Side-chain substitutions in a nanobody against a Streptomyces DUF2795 protein

The starting design was a nanobody of 123 residues that sat with its CDR1 and CDR3 loops against a largely helical surface of the target, a DUF2795 domain-containing protein from Streptomyces sp. WMMB 322. All complexes were modeled, and the binding outcomes drawn from them are predictions, not measurements.

Target sequence: MSMDVTRLEIARHLEPLFAHGGTADRDALLRAVSASRPEVAQVLGQLPVRQFTSLRQIWEYLPQVPIGL

Starting nanobody sequence: QVQLQESGGGLVQAGDSLRLSCAASGRIFSNLPMGWFRQAPGKEREFVAASASRTKYADSVKGRFTISRNNAKNTVYLQMNSLKPEDTAVYYCVANDVSIRFLQNPDNPDNYWGQGTQVTVSS

Structure prediction before any mutation:
């Protein structure tokens, strides 16, 4: 498991998917990072299969991921 | 879900001190970025202070206000010394799961907000 993945890094990649009221399911989140950042995709694999209506909904499933600076 | 509950507001005289508390509950991770905004009547919300791995203060309160935290209780405190009438405002606790920088944008839809506590400083 990569200890370098932070909430800030995840937020940078995923924030655009929720812009303008957008929603995303887990597979969409994984696709957004899979090619460029496999270690982020691995962390997001812990998310449940559900639709997310805002980015802040993911953090309760990722309590081990540290904040960024 | 994160819930925030402020306490400690009140009416004081200029030059007095006051200490605000904000307790966070719900699904909270360790060292959650937390802080304070304030809003005076007819004005926009303004950032006051925040605490996470570091602290940050608005220039208008540096040297007079101190933010501190008790991570075991998921509580932050704002010690306000040398209060002035212009410090009169509703003080809101704010939290953000990502960073202080995200917290500092009051329009960030992912911020959690408390209900506010009134601080009134009479001359």

Residues are numbered sequentially along each chain, not by an antibody scheme. In CDR1, binder R27 formed a salt bridge with target E60, while binder F29 and P33 lay against target I67, with F29 also reaching target R7. In CDR3, binder D97 held target R7 through a salt bridge and a backbone hydrogen bond, and touched target W59. Binder V98 nestled among target R7, L8, A11 and W59, and binder F102 covered target L8, A11 and E15. Binder D110, N111 and Y112 gathered around target R56. Each mutant was made from, and compared with, the best design so far, called the template.

The first mutant, Y to F at position 112, ranked far worse than the starting design. The tyrosine had rested on target R56, and without its hydroxyl the nanobody could not be placed reliably, which left no new contacts to explain the loss.

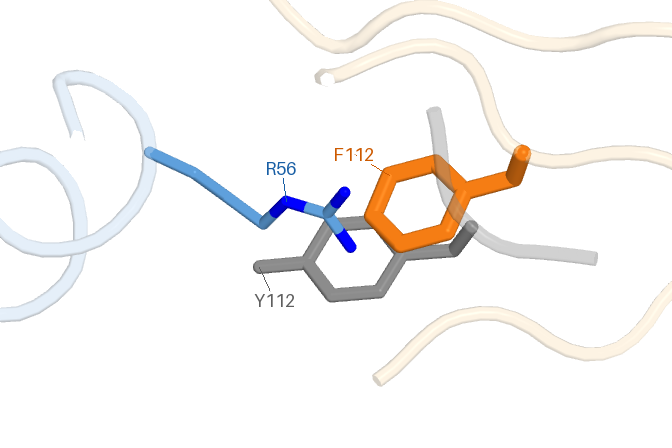
Y to F at binder position 112 beside target R56, with the old side chain in gray, the new one in orange and the target in blue. These views use one predicted model apiece and draw its polar contacts as dashes; the description keeps to bonds found in a majority of the models.

Combining D to Y at position 97, S to Y at position 99 and Y to F at position 112 was predicted to be strongly deleterious. Binder S99 had no steady partner, but replacing D97 removed the charge that paired with target R7. The binding mode became uncertain, and the substitutions' separate effects could not be read.

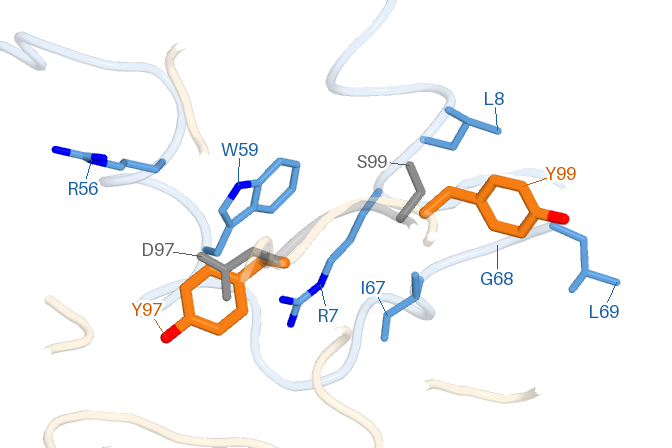
D to Y at position 97 and S to Y at position 99, with target R7, L8, R56, W59 and I67 to L69.

On its own, D to Y at position 97 ranked far worse. A neutral ring cannot reproduce the aspartate's salt bridge to target R7, which this template may have needed, although no dependable model emerged to confirm that.

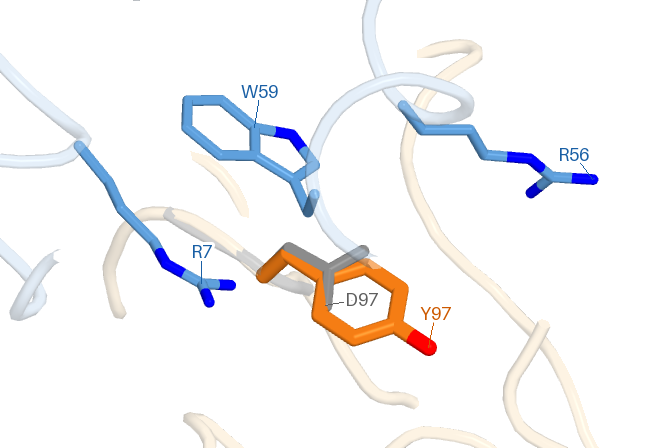
D to Y at position 97, laid onto the template's pose near target R7, R56 and W59.

S to N at position 53, in CDR2, was predicted to stabilize the complex greatly. The serine had only grazed target I67 and L69. The longer asparagine lay against I67 and hydrogen-bonded to the backbone of target G68, while binder R54 and S99 gained contact with target L69 and G68, respectively. An amide suits the accessible backbone of a glycine, and the firmer hold on the target's C-terminal tail apparently outweighed the loss of the salt bridge from binder D97 to target R7. This mutant became the template.

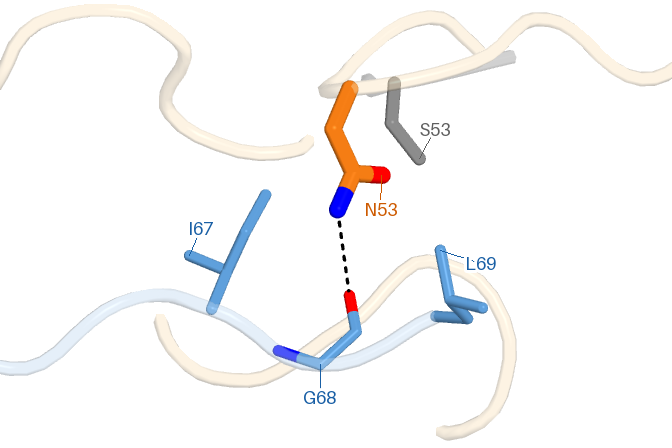
S to N at position 53, with target I67, G68 and L69.

In this new background, Y to F at position 112 ranked worse. Either ring lay against target R56, and binder D110 even gained a backbone hydrogen bond to that arginine. The hydroxyl seemed to contribute something that the contacts did not reveal.

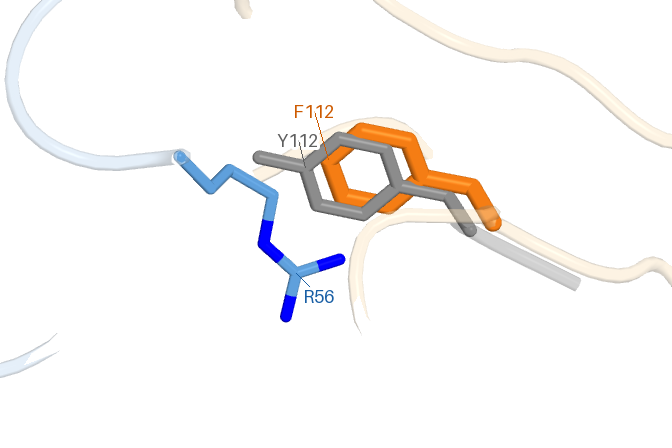
Y to F at position 112, next to target R56.

Changing N to F at position 53 was predicted to destabilize the complex severely. The ring touched target I67 and L69 but could not hydrogen-bond to G68, and binder R54 lost its contact with L69. Since asparagine surpassed both serine and phenylalanine, the position probably called for a polar group with sufficient reach.

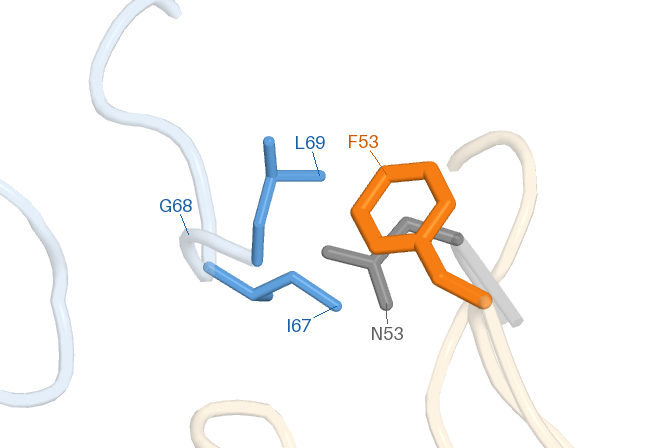
N to F at position 53, beside target I67, G68 and L69.

A mutant carrying I to V at position 100, R to M at position 101 and D to Y at position 110 ranked far worse. Binder V100 gained a backbone hydrogen bond with target G68 and contact with L69, but binder M101 lacked the arginine's backbone bond to L69. Binder Y110 met target E15 and L55, whereas the aspartate had met R56. Meanwhile binder N53 and R54 let go of the tail, a plausible cost that could not be assigned to any one substitution.

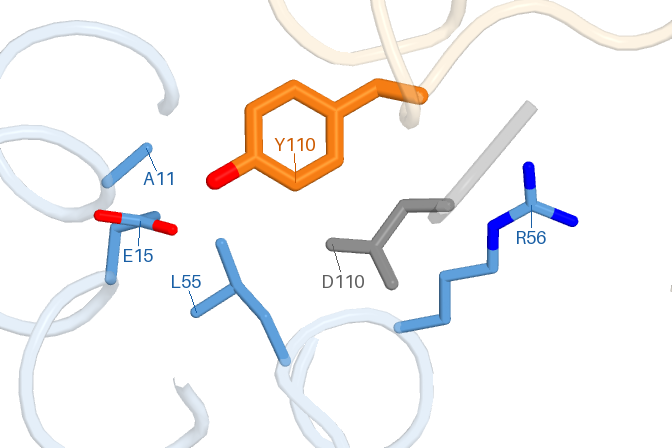
D to Y at position 110, with target A11, E15, L55 and R56.

Together, A to T at position 52, I to L at position 100 and Y to L at position 112 were predicted to be highly deleterious. Binder A52 and I100 had merely brushed the target's tail, while Y112 had leaned on target R56. With no trustworthy arrangement for the mutant, the cause remained open.

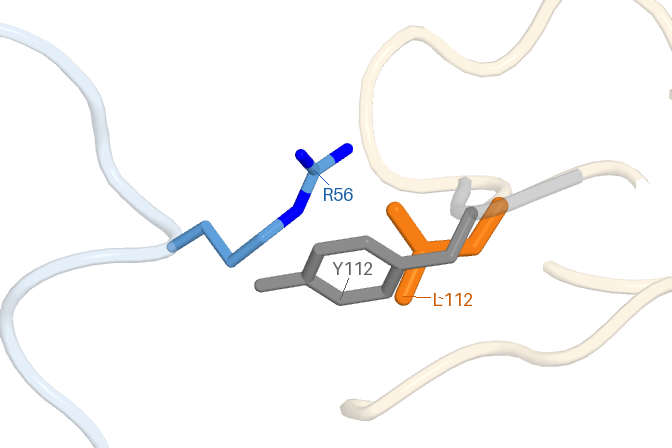
Y to L at position 112, beside target R56.

The combination of R to Y at position 27, D to Y at position 97 and Y to F at position 112 ranked better. Binder Y27 gave up the salt bridge to target E60 but stayed against that residue, and added both packing and a hydrogen bond to the backbone at target W59. Binder Y97 kept the backbone bond to target R7 and the contact with W59, and binder F112 remained on target R56.

The substitutions at 97 and 112 had each been unfavorable alone, so Y27 may have compensated for them or cooperated with Y97. Binder D97 had also already lost its salt bridge, perhaps making it cheaper to replace. All three substitutions passed into the template.

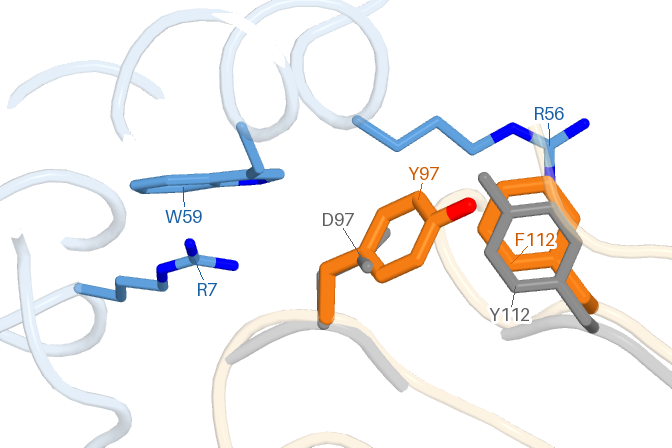
D to Y at position 97 and Y to F at position 112, with target R7, R56 and W59.

N to V at position 53, S to D at position 99 and R to P at position 101 were jointly predicted to destabilize the complex. Binder V53 lost the hydrogen bond to target G68 and scarcely reached I67. Binder D99 and P101 both found target L8, but the backbone bonds from binder positions 98 and 101 to the tail disappeared. Proline has no amide hydrogen to donate and valine no polar side chain, so the new packing may have been poor compensation for lost hydrogen bonds.

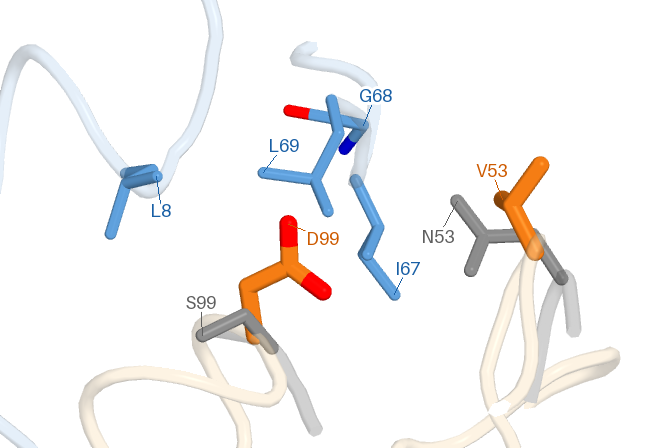
S to D at position 99 and N to V at position 53, with target L8, I67, G68 and L69.

With S to V at position 99, F to Y at position 102 and D to T at position 110, the nanobody ranked far worse and had no well-defined placement. Binder F102 had covered target L8, A11 and E15, a partly nonpolar patch where a hydroxyl might be costly. Disturbing binder S99 at target G68, or binder D110 at target R56, could equally have mattered.

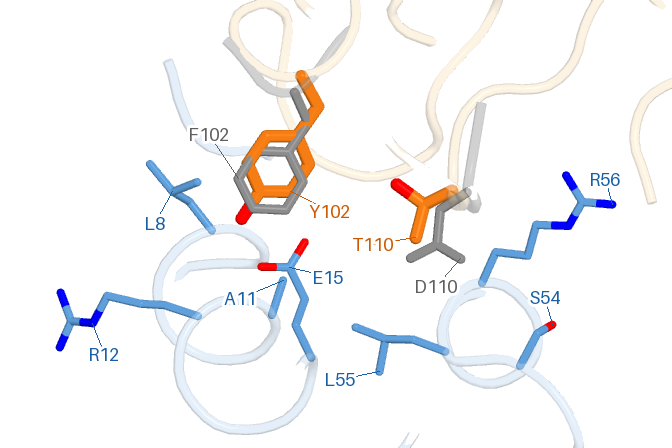
F to Y at position 102 and D to T at position 110, laid onto the template's pose near target L8, A11, E15 and R56.

The charge reversal R to E at position 101 was predicted to be neutral, and the template was kept. The glutamate preserved the backbone bond with target L69 and added a salt bridge to target R12. Such a pair may do little more than repay the cost of taking its charges out of water.

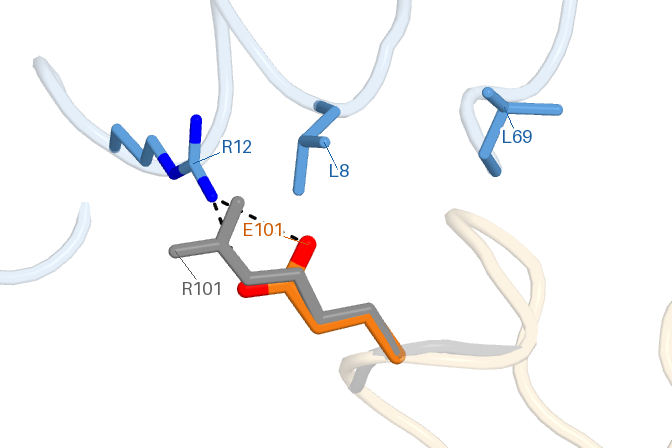
R to E at position 101, with target L8, R12 and L69.

S to Y at position 99 was predicted to be beneficial. Where serine had touched only target G68, tyrosine spanned L8, G68 and L69, plausibly tying the helical surface to the tail. New hydrogen bonds ran from binder Y27 to target R7, and from binder R54 and D110 to the backbones of target L69 and R56. These gains appeared to outweigh the loss of tail packing by binder N53 and R54 and of binder R101's backbone bond. The tyrosine was carried forward.

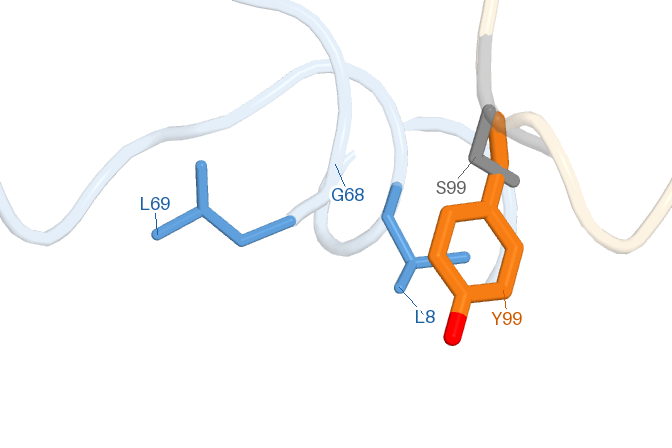
S to Y at position 99, among target L8, G68 and L69.

Introducing R to K at position 54, Y to D at position 97 and V to F at position 98 gave a mutant that ranked far worse. Binder R54 had bonded to the backbone of target L69, and binder Y97 and V98 had both met target R7 and W59. Phenylalanine may have overfilled the valine's site, but the model was too uncertain to distinguish that from the other changes.

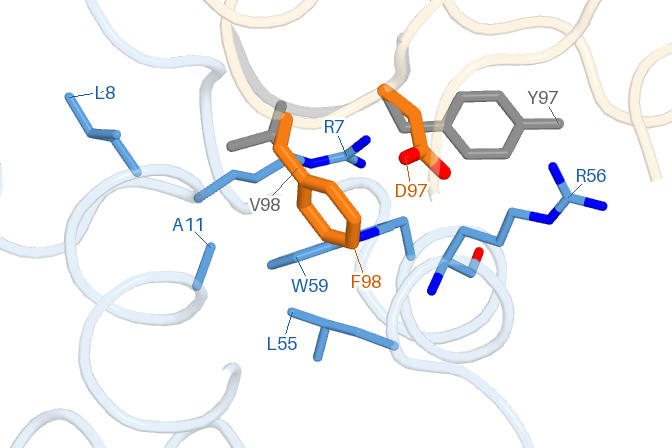
V to F at position 98 and Y to D at position 97, laid onto the template's pose near target R7, L8, A11 and W59.

Y to Q at position 97 ranked worse. Glutamine retained the backbone bond to target R7 and the contact with W59, yet binder Y27 lost its hydrogen bonds to both residues and its packing against W59. This suggested that the ring at 97, unfavorable in the starting design, now helped to position Y27.

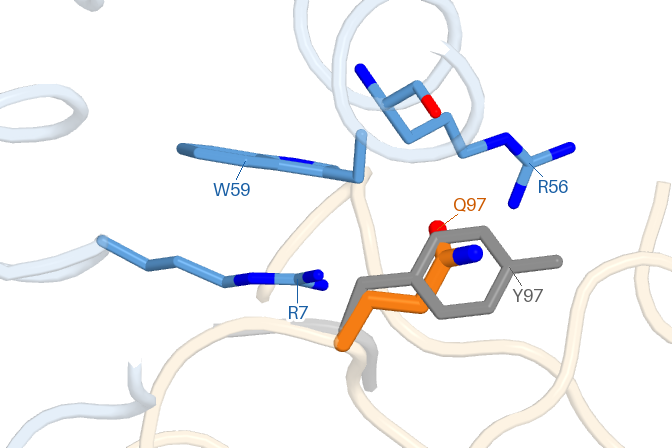
Y to Q at position 97, with target R7, R56 and W59.

For Y to F at position 99, P to M at position 109 and D to A at position 110, the prediction was a large destabilization. Binder P109 had hardly met the target. The other changes removed the hydroxyl of binder Y99 and the carboxylate bonded to the backbone of target R56. Either might have counted, but no credible complex was obtained.

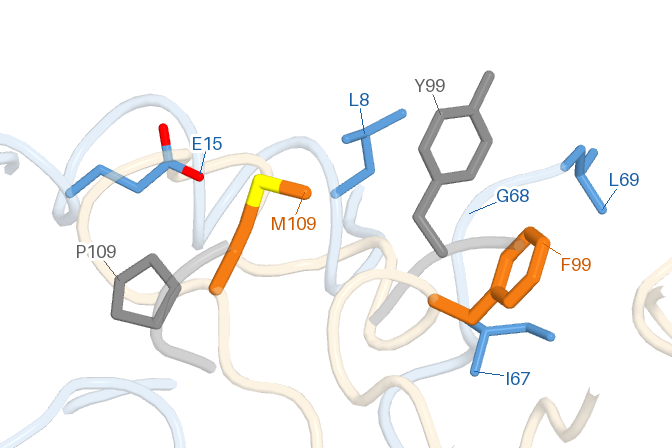
Y to F at position 99 and P to M at position 109, laid onto the template's pose near target L8, E15 and I67 to L69.

F to V at position 112 was predicted to be deleterious. Valine still touched target R56, and binder Q1 and Y97 gained contacts with it, so the contacts alone gave no explanation. A broad aromatic face probably suited the flat guanidinium group better than a small branched side chain did.

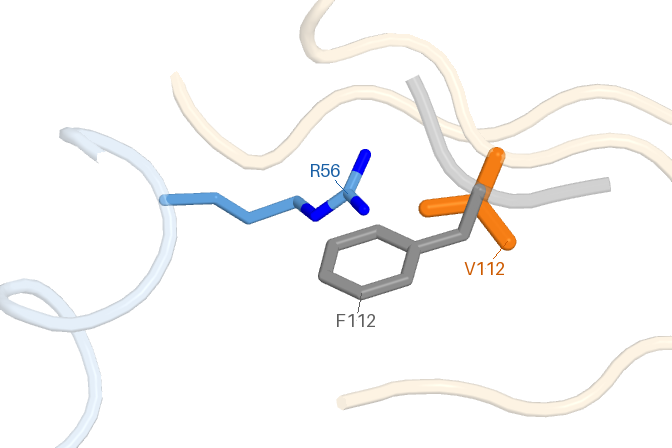
F to V at position 112, beside target R56.

The best design overall carried R to Y at position 27, S to N at position 53, D to Y at position 97, S to Y at position 99 and Y to F at position 112. It ranked far better than the start, and its interface was predicted with confidence.

Final nanobody sequence: QVQLQESGGGLVQAGDSLRLSCAASGYIFSNLPMGWFRQAPGKEREFVAASANRTKYADSVKGRFTISRNNAKNTVYLQMNSLKPEDTAVYYCVANYVYIRFLQNPDNPDNFWGQGTQVTVSS

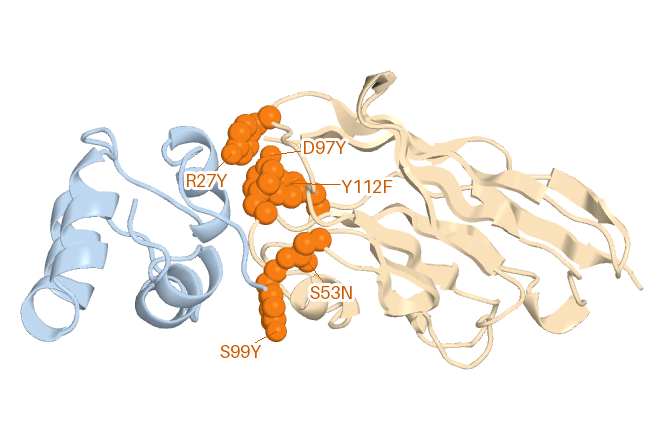
The whole final complex, with the target in pale blue, the binder in pale orange and the side chains that differ from the start as orange spheres.

Against this target, the predictions favored a binder that covered the helical surface around R7, L8, R56 and W59 while also holding the tail from I67 to L69. On the binder, that meant tyrosines together at 27 and 97 against target W59, a compact valine retained at 98, and tyrosine at 99 reaching from target L8 to the tail. Binder F29, P33 and F102 supplied nonpolar packing. Asparagine was the best residue tried at 53, although its packing came and went in later models. Around target R56, the predictions favored keeping binder D110 and N111 and an aromatic ring at 112, where tyrosine outranked phenylalanine whenever the two were compared directly.

The predictions disfavored hydrophobic replacements at binder position 53, an aliphatic residue at 112, and tyrosine at 97 without the accompanying changes, and they gave no reward for an added salt bridge to target R12. Mutants that gained packing at the expense of hydrogen bonds from CDR2 to the tail consistently ranked worse.